Biochemist: The target is a tetratricopeptide repeat protein from Bacteroidales, possibly just one domain of it.

Target sequence: MEARYNNIRTLISEEKLEQAIKEIDEIIAQDANQDIAYYLKGNVFRKQQDWQNAINNYSLAIEINPSSPAKDARDMCIEILNFYNTDMYNH

Starting nanobody, numbered sequentially along the chain: QVQLQESGGGLVQAGGSLRLSCKASGIILRLAVTTWYRQAPGKERELVALILDDGKILTVDSVKGRFTISRDNVQNTVYLEMNNLKPEDTAVYYCNAWSDLLPGSYWGQGTQVTVSS

Structure prediction before any mutation:
Amino acid sequence: MEARYNNIRTLISEEKLEQAIKEIDEIIAQDANQDIAYYLKGNVFRKQQDWQNAINNYSLAIEINPSSPAKDARDMCIEILNFYNTDMYNH
Amino acid sequence: QVQLQESGGGLVQAGGSLRLSCKASGIILRLAVTTWYRQAPGKERELVALILDDGKILTVDSVKGRFTISRDNVQNTVYLEMNNLKPEDTAVYYCNAWSDLLPGSYWGQGTQVTVSS
Repeated sequence: MEARYNNIRTLISEEKLEQAIKEIDEIIAQDANQDIAYYLKGNVFRKQQDWQNAINNYSLAIEINPSSPAKDARDMCIEILNFYNTDMYNH
Repeated sequence: QVQLQESGGGLVQAGGSLRLSCKASGIILRLAVTTWYRQAPGKERELVALILDDGKILTVDSVKGRFTISRDNVQNTVYLEMNNLKPEDTAVYYCNAWSDLLPGSYWGQGTQVTVSS
């Protein structure tokens, strides 16, 4: 399992995001309680700068494992999303 | 093994300046998201500024215009330049680094910043 997760991390870093999502979804289909799979899915959306979907998947990881590293990643994404939302206030 | 080491904190008078450093090993900060947090006594840890792997910078409103985050890719170090410091900036400042290539994020030990009136 660790080697499979390391391969997914490499796919994400190489921006092979469609392939990464496919591998992650296969893991989730086998076991929906794999917090690391949702963390990695959040990382895919973060790489795409899709902050809301990143936050949603990080939240799933935290729900399964409150000690997940997704907590820090989610806080980061929330702050970024808030920054873009404040652009609507006529800076 | 990933190690982050903060430095540059200390005691400074209001209106003064400090430059914090976060030197990393085991993680390449050019490829990471690096974030400065701070935690004042009796308060929750709060995000101050971050620099993304693509170099985009975000700074919270309470320190915007006073604090500047930057990255030196040769030294593998991220800085927080703090100007016009106020007593309310007194906190322990923490560096966090996160990379797609590693399992999770990593924290430094923190550096104390104390701003006296």

Structural biologist: All structures and outcomes here come from prediction rather than measurement, so real binding may differ.

Biochemist: What does Leu102Gln do in the binder's CDR3?

Structural biologist: It makes no appreciable difference in silico. Leucine only grazes the target's Arg9, and glutamine finds no lasting partner. The pose shifts, trading some contacts for others, and the starting design remains the parent.

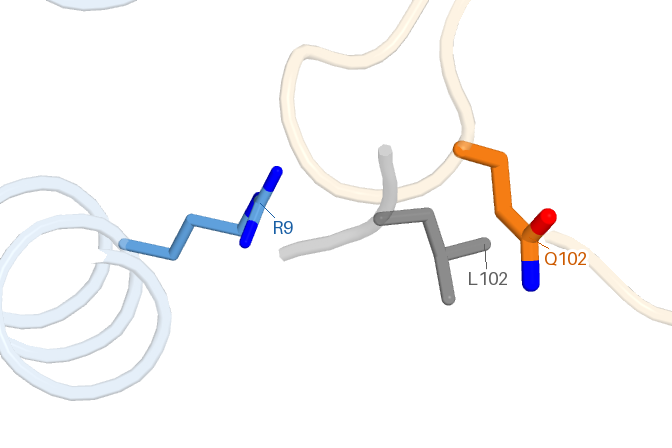
Leu102Gln near the target's Arg9, with the old side chain in gray, the new one in orange and target residues in blue. Here and below, any dashes link polar atoms that lie close in one sampled model; the discussion ignores those that don't recur across predictions.

Biochemist: And Trp98Phe, in the same loop?

Structural biologist: That is predicted to improve binding greatly. Tryptophan lies against the target's Tyr39, Asn43 and Arg46 and hydrogen bonds to Tyr39. Phenylalanine keeps all three neighbors without the bond, so a smaller, nonpolar ring may simply fit better. This design becomes the parent.

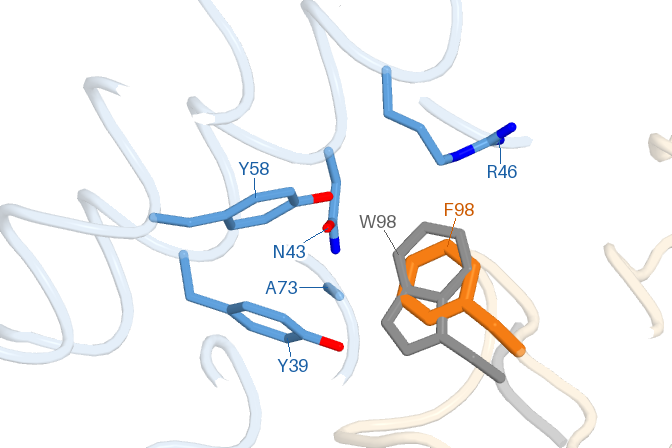
Trp98Phe among the target's Tyr39, Asn43 and Arg46.

Biochemist: How does Asp54Lys fare in CDR2?

Structural biologist: It underperforms the parent in silico. Aspartate hydrogen bonds to the target's Gln49, while lysine instead forms a salt bridge with Glu15 and a hydrogen bond to the backbone of Lys47. Those gains apparently don't compensate, perhaps because another positive charge sits poorly near the target's Arg46 and Lys47.

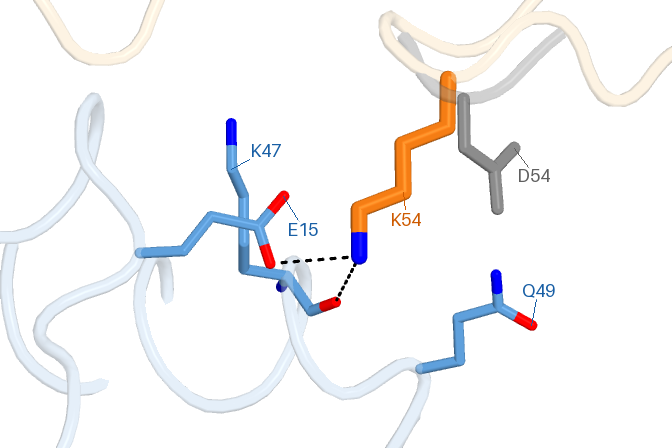
Asp54Lys with the target's Glu15, Lys47 and Gln49.

Biochemist: What about Leu58Ile, further along CDR2?

Structural biologist: The prediction is essentially unchanged, so leucine stays. It rests on a hydrophobic patch formed by the target's Ile80 and Phe83. Isoleucine covers the same patch and also reaches Tyr84, with no evident benefit.

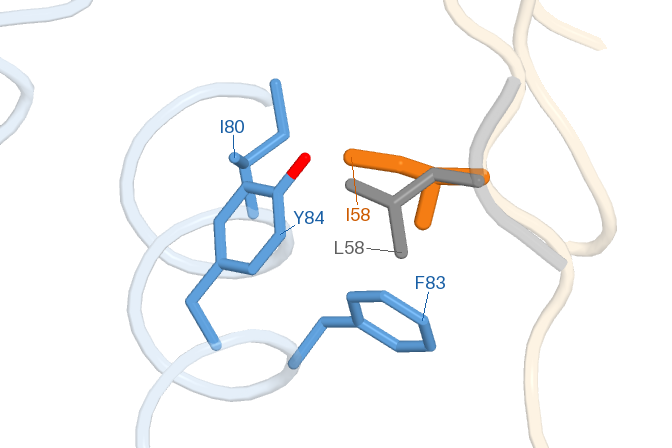
Leu58Ile beside the target's Ile80, Phe83 and Tyr84.

Biochemist: And an aromatic ring there, with Leu58Phe?

Structural biologist: It performs on a par with the parent in silico and isn't kept. Phenylalanine likewise adds the target's Tyr84 to Ile80 and Phe83. Three differently shaped hydrophobic side chains do about equally well, which suggests that this patch is forgiving of shape.

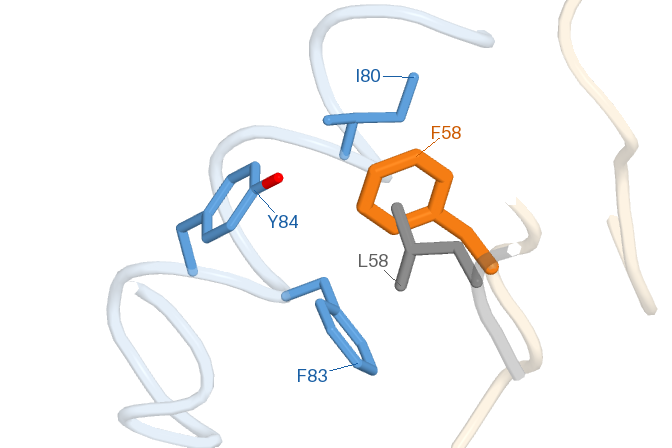
Leu58Phe beside the target's Ile80, Phe83 and Tyr84.

Biochemist: Back in CDR3, what comes of Asp100Ser?

Structural biologist: The swap is computed to be strongly unfavorable. Aspartate forms salt bridges with the target's Arg46 and Lys47 while nestling against Ile12 and Ser13. Serine retains only the Ile12 contact. Losing the negative charge beside two basic residues is the likely cost.

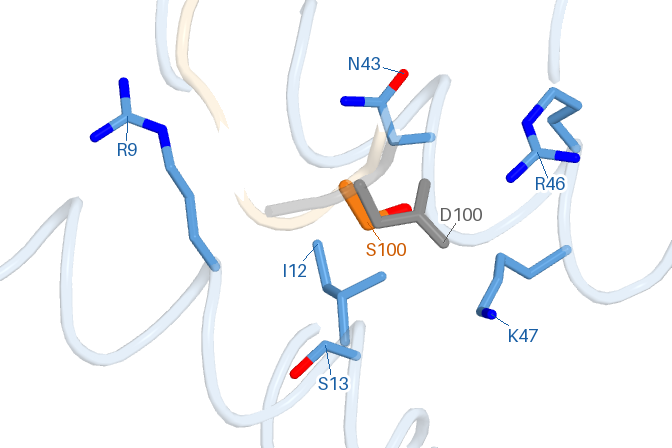
Asp100Ser with the target's Ile12, Ser13, Arg46 and Lys47.

Biochemist: What happens with Asp53Lys in CDR2?

Structural biologist: Predicted binding is severely impaired. Asp53 also pairs with the target's Arg46 and Lys47, and with lysine the binder can't be placed reliably, so there are no new contacts to interpret. Repulsion between like charges is a plausible cause.

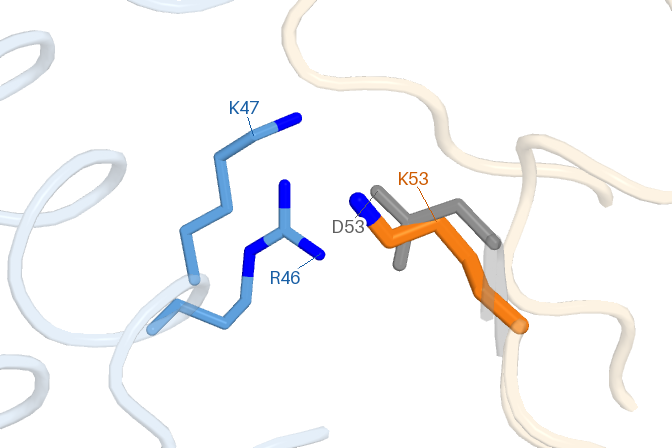
Asp53Lys with the target's Arg46 and Lys47.

Biochemist: What if the swap is to a neutral residue, Asp53Asn?

Structural biologist: That also underperforms by a wide margin in silico. Asparagine is close to aspartate in size, yet it loses both salt bridges and merely brushes the target's Arg46. Taken with the lysine result, this suggests that the negative charge itself matters. Asp53 stays.

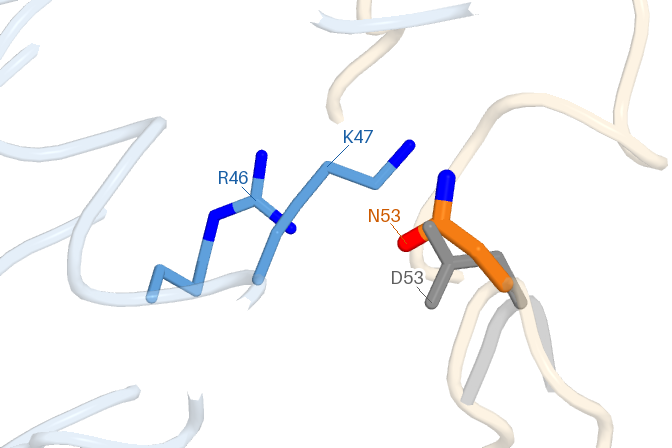
Asp53Asn with the target's Arg46 and Lys47.

Biochemist: And next door, Leu52Val?

Structural biologist: It is computed to be highly unfavorable. Leucine leans on the target's Trp51, whereas the shorter valine makes no consistent contact. The binder's Asp53 also loses its bridge to Arg46, and its Asp54 and Lys56 lose their hydrogen bonds to Gln49. Leu52 may therefore hold CDR2 in position for its neighbors.

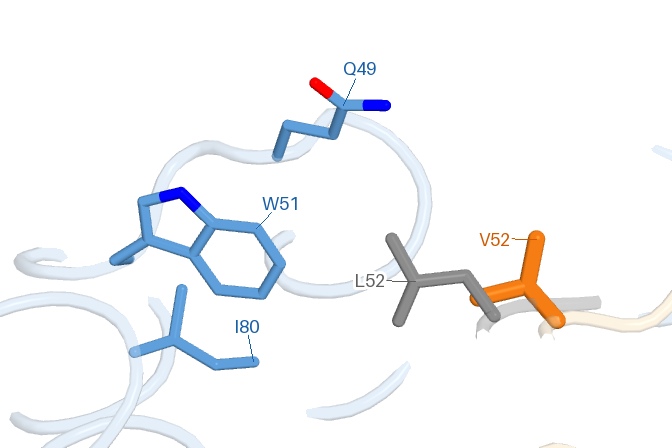
Leu52Val with the target's Gln49, Trp51 and Ile80.

Biochemist: How does Phe98Tyr compare with the parent?

Structural biologist: It is predicted to impair binding substantially. Phenylalanine simply rests against the target's Tyr39, Asn43 and Arg46. Tyrosine hydrogen bonds to the first two and lies against Arg46, Ala73 and Met76. Meanwhile the binder's Asp100 slips off Ile12 and Ser13, and its Asp61 comes close to the target's like-charged Asp87. Tryptophan and tyrosine both hydrogen bond here and both trail phenylalanine, so accommodating a larger, more polar side chain may disturb the fit.

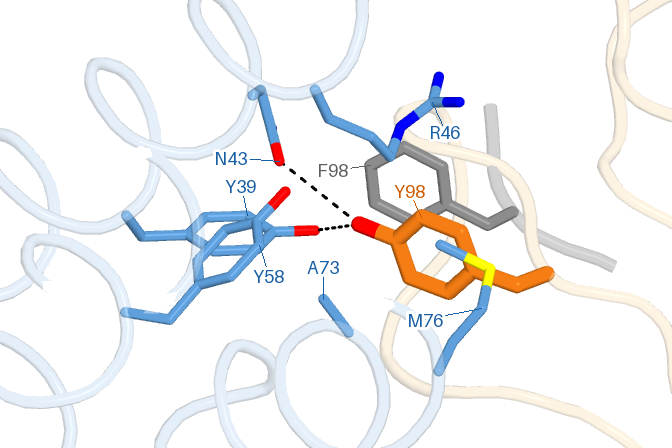
Phe98Tyr among the target's Tyr39, Asn43, Arg46, Ala73 and Met76.

Biochemist: What does Val33Asp do in CDR1?

Structural biologist: It outperforms the parent in silico. Valine's contact with the target's Met76 gives way to a salt bridge between aspartate and Arg46. The binder's Asp53 and Asp100 let go of Arg46 but keep Lys47. Giving Arg46 a partner of its own may serve this basic patch better. Asp33 joins Phe98 in the new parent.

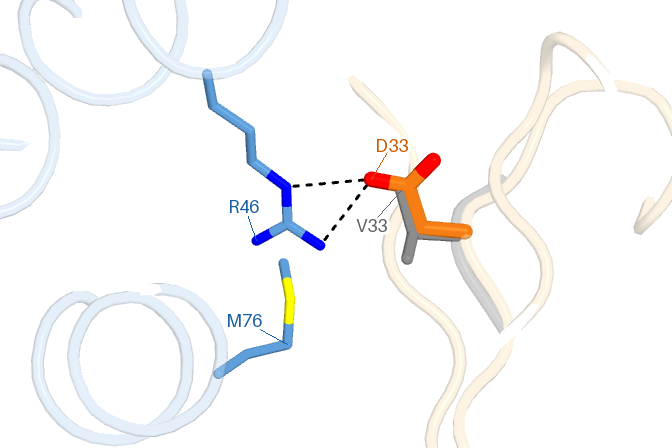
Val33Asp with the target's Arg46 and Met76.

Biochemist: And Leu102Glu, in CDR3?

Structural biologist: That design badly underperforms in silico. Leucine's faint contact with the target's Arg9 disappears, and glutamate forms no stable interaction, though the binder's Pro103 now settles against Arg9. The contacts don't explain the drop. Glutamine was tolerated on an earlier parent, so the charge might be responsible.

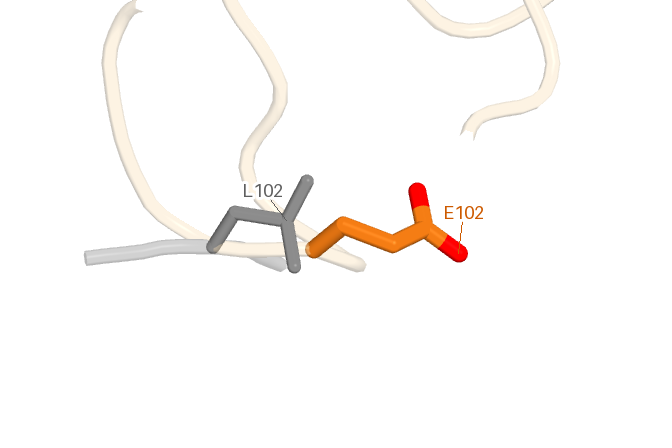
Leu102Glu, with the old binder laid onto the new pose and no target residue close enough to be drawn.

Biochemist: What about its neighbor, Pro103Tyr?

Structural biologist: The predictions show binding markedly impaired. Proline only skims the target's Arg9, Tyr39 and Pro69. Tyrosine makes fuller contact with Arg9 and Pro69, and the backbone of the binder's Gly104 gains a hydrogen bond to Tyr39. Those additions don't account for the loss, but proline's rigidity may help shape the loop.

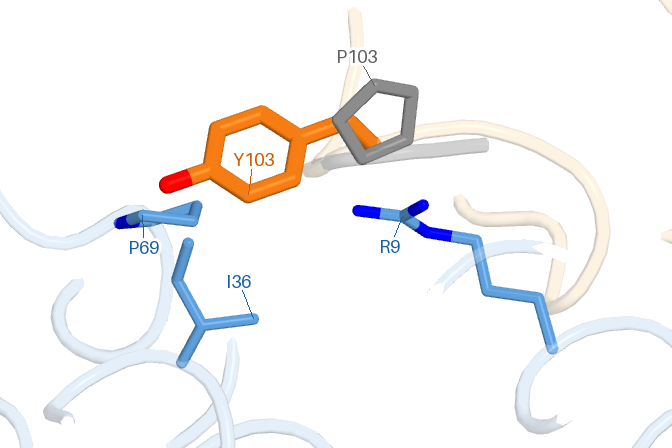
Pro103Tyr with the target's Arg9 and Pro69.

Biochemist: Does Leu101Ile change anything?

Structural biologist: It is computed to be roughly neutral. Leucine sits against the target's Ser13, while isoleucine touches Ser13 and Arg9 only lightly. Close packing here seems to matter little, and the parent stands.

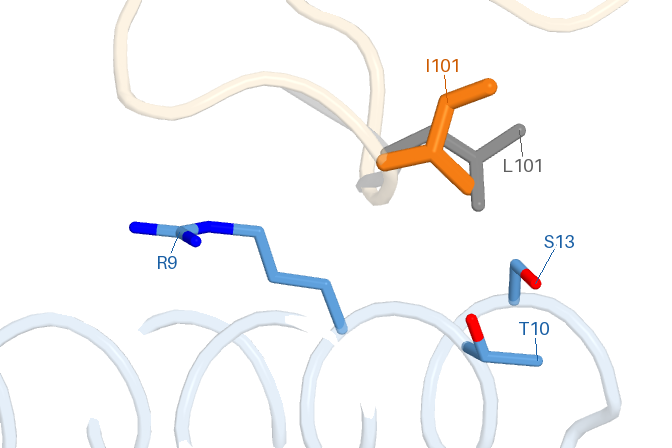
Leu101Ile near the target's Arg9, Thr10 and Ser13.

Biochemist: And Asp100Gly?

Structural biologist: A large impairment of binding is predicted. In this parent, aspartate contacts the target's Ile12 and Ser13 and forms a salt bridge with Lys47. Glycine loses all of that, just grazing Arg9 and Asn43, and may loosen the loop too. As with serine, the acid appears hard to spare, even with the binder's Asp33 now covering Arg46.

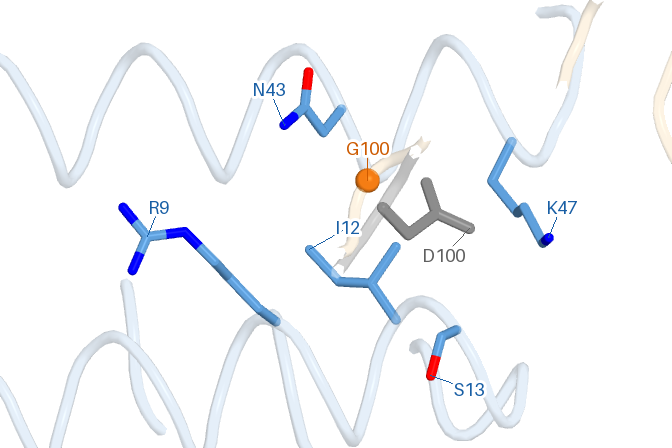
Asp100Gly with the target's Arg9, Ile12, Ser13, Asn43 and Lys47.

Biochemist: How about Gly104Arg, also in CDR3?

Structural biologist: The swap is computed to be favorable, and it is kept. Glycine makes only glancing contact with the target's Tyr39 and Pro69, whereas arginine lies against Pro69. It forms no salt bridge, so the gain may come from packing by its long side chain, or from a less flexible backbone.

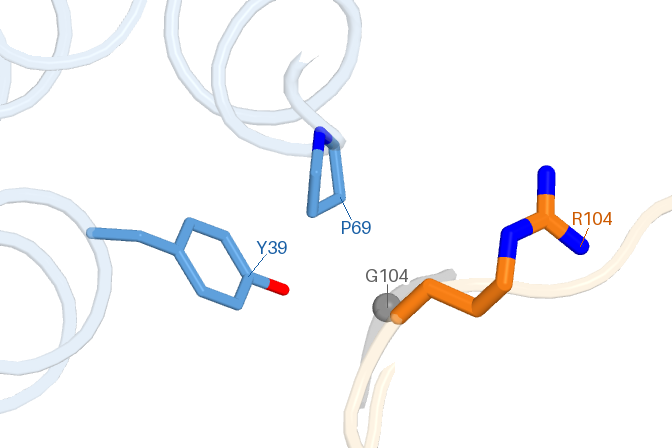
Gly104Arg with the target's Tyr39 and Pro69.

Biochemist: Which design comes out best overall?

Structural biologist: The one carrying Val33Asp + Trp98Phe + Gly104Arg. It far outperforms the starting nanobody in silico, and its interface is predicted with confidence.

Its sequence is: QVQLQESGGGLVQAGGSLRLSCKASGIILRLADTTWYRQAPGKERELVALILDDGKILTVDSVKGRFTISRDNVQNTVYLEMNNLKPEDTAVYYCNAFSDLLPRSYWGQGTQVTVSS

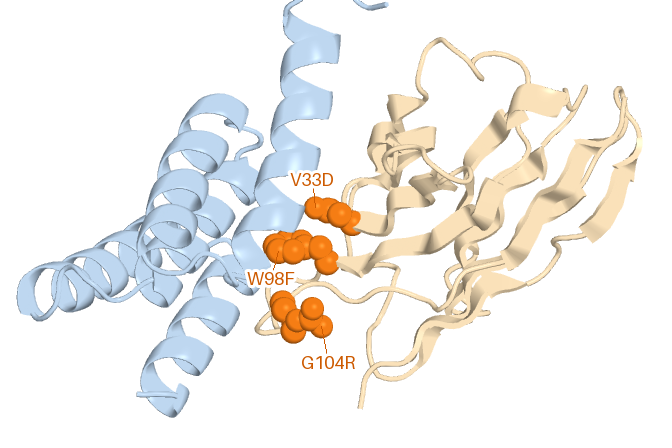
The whole final complex, with the target in pale blue, the binder in pale orange and the side chains that differ from the start as orange spheres.

Biochemist: So what does this target want from a binder?

Structural biologist: The predictions favor acidic side chains facing the target's basic pair, with the binder's Asp33 on Arg46 and its Asp53 and Asp100 on Lys47. Beside them, they favor phenylalanine at binder position 98, against Asn43 and Arg46. In CDR2 they favor Leu52 on the target's Trp51 and Asp54 hydrogen bonded to Gln49, while position 58 accepts several hydrophobic shapes over Ile80 and Phe83. In CDR3, proline suits position 103, and arginine at 104 adds contact with the target's Pro69.

The modelled interface also includes the binder's Leu50 on Met76 and Ile80, Leu47 on Glu79, Lys56 on Gln49, and Arg45 and Trp107 on Asp72, though no swap tests these.

The predictions argue against removing the charge at binder positions 53 or 100, putting lysine at 53 or 54, shortening Leu52, or placing glutamate at 102. They also disfavor tryptophan or tyrosine at 98 and tyrosine at 103, where added hydrogen bonds or contacts come with weaker predicted binding.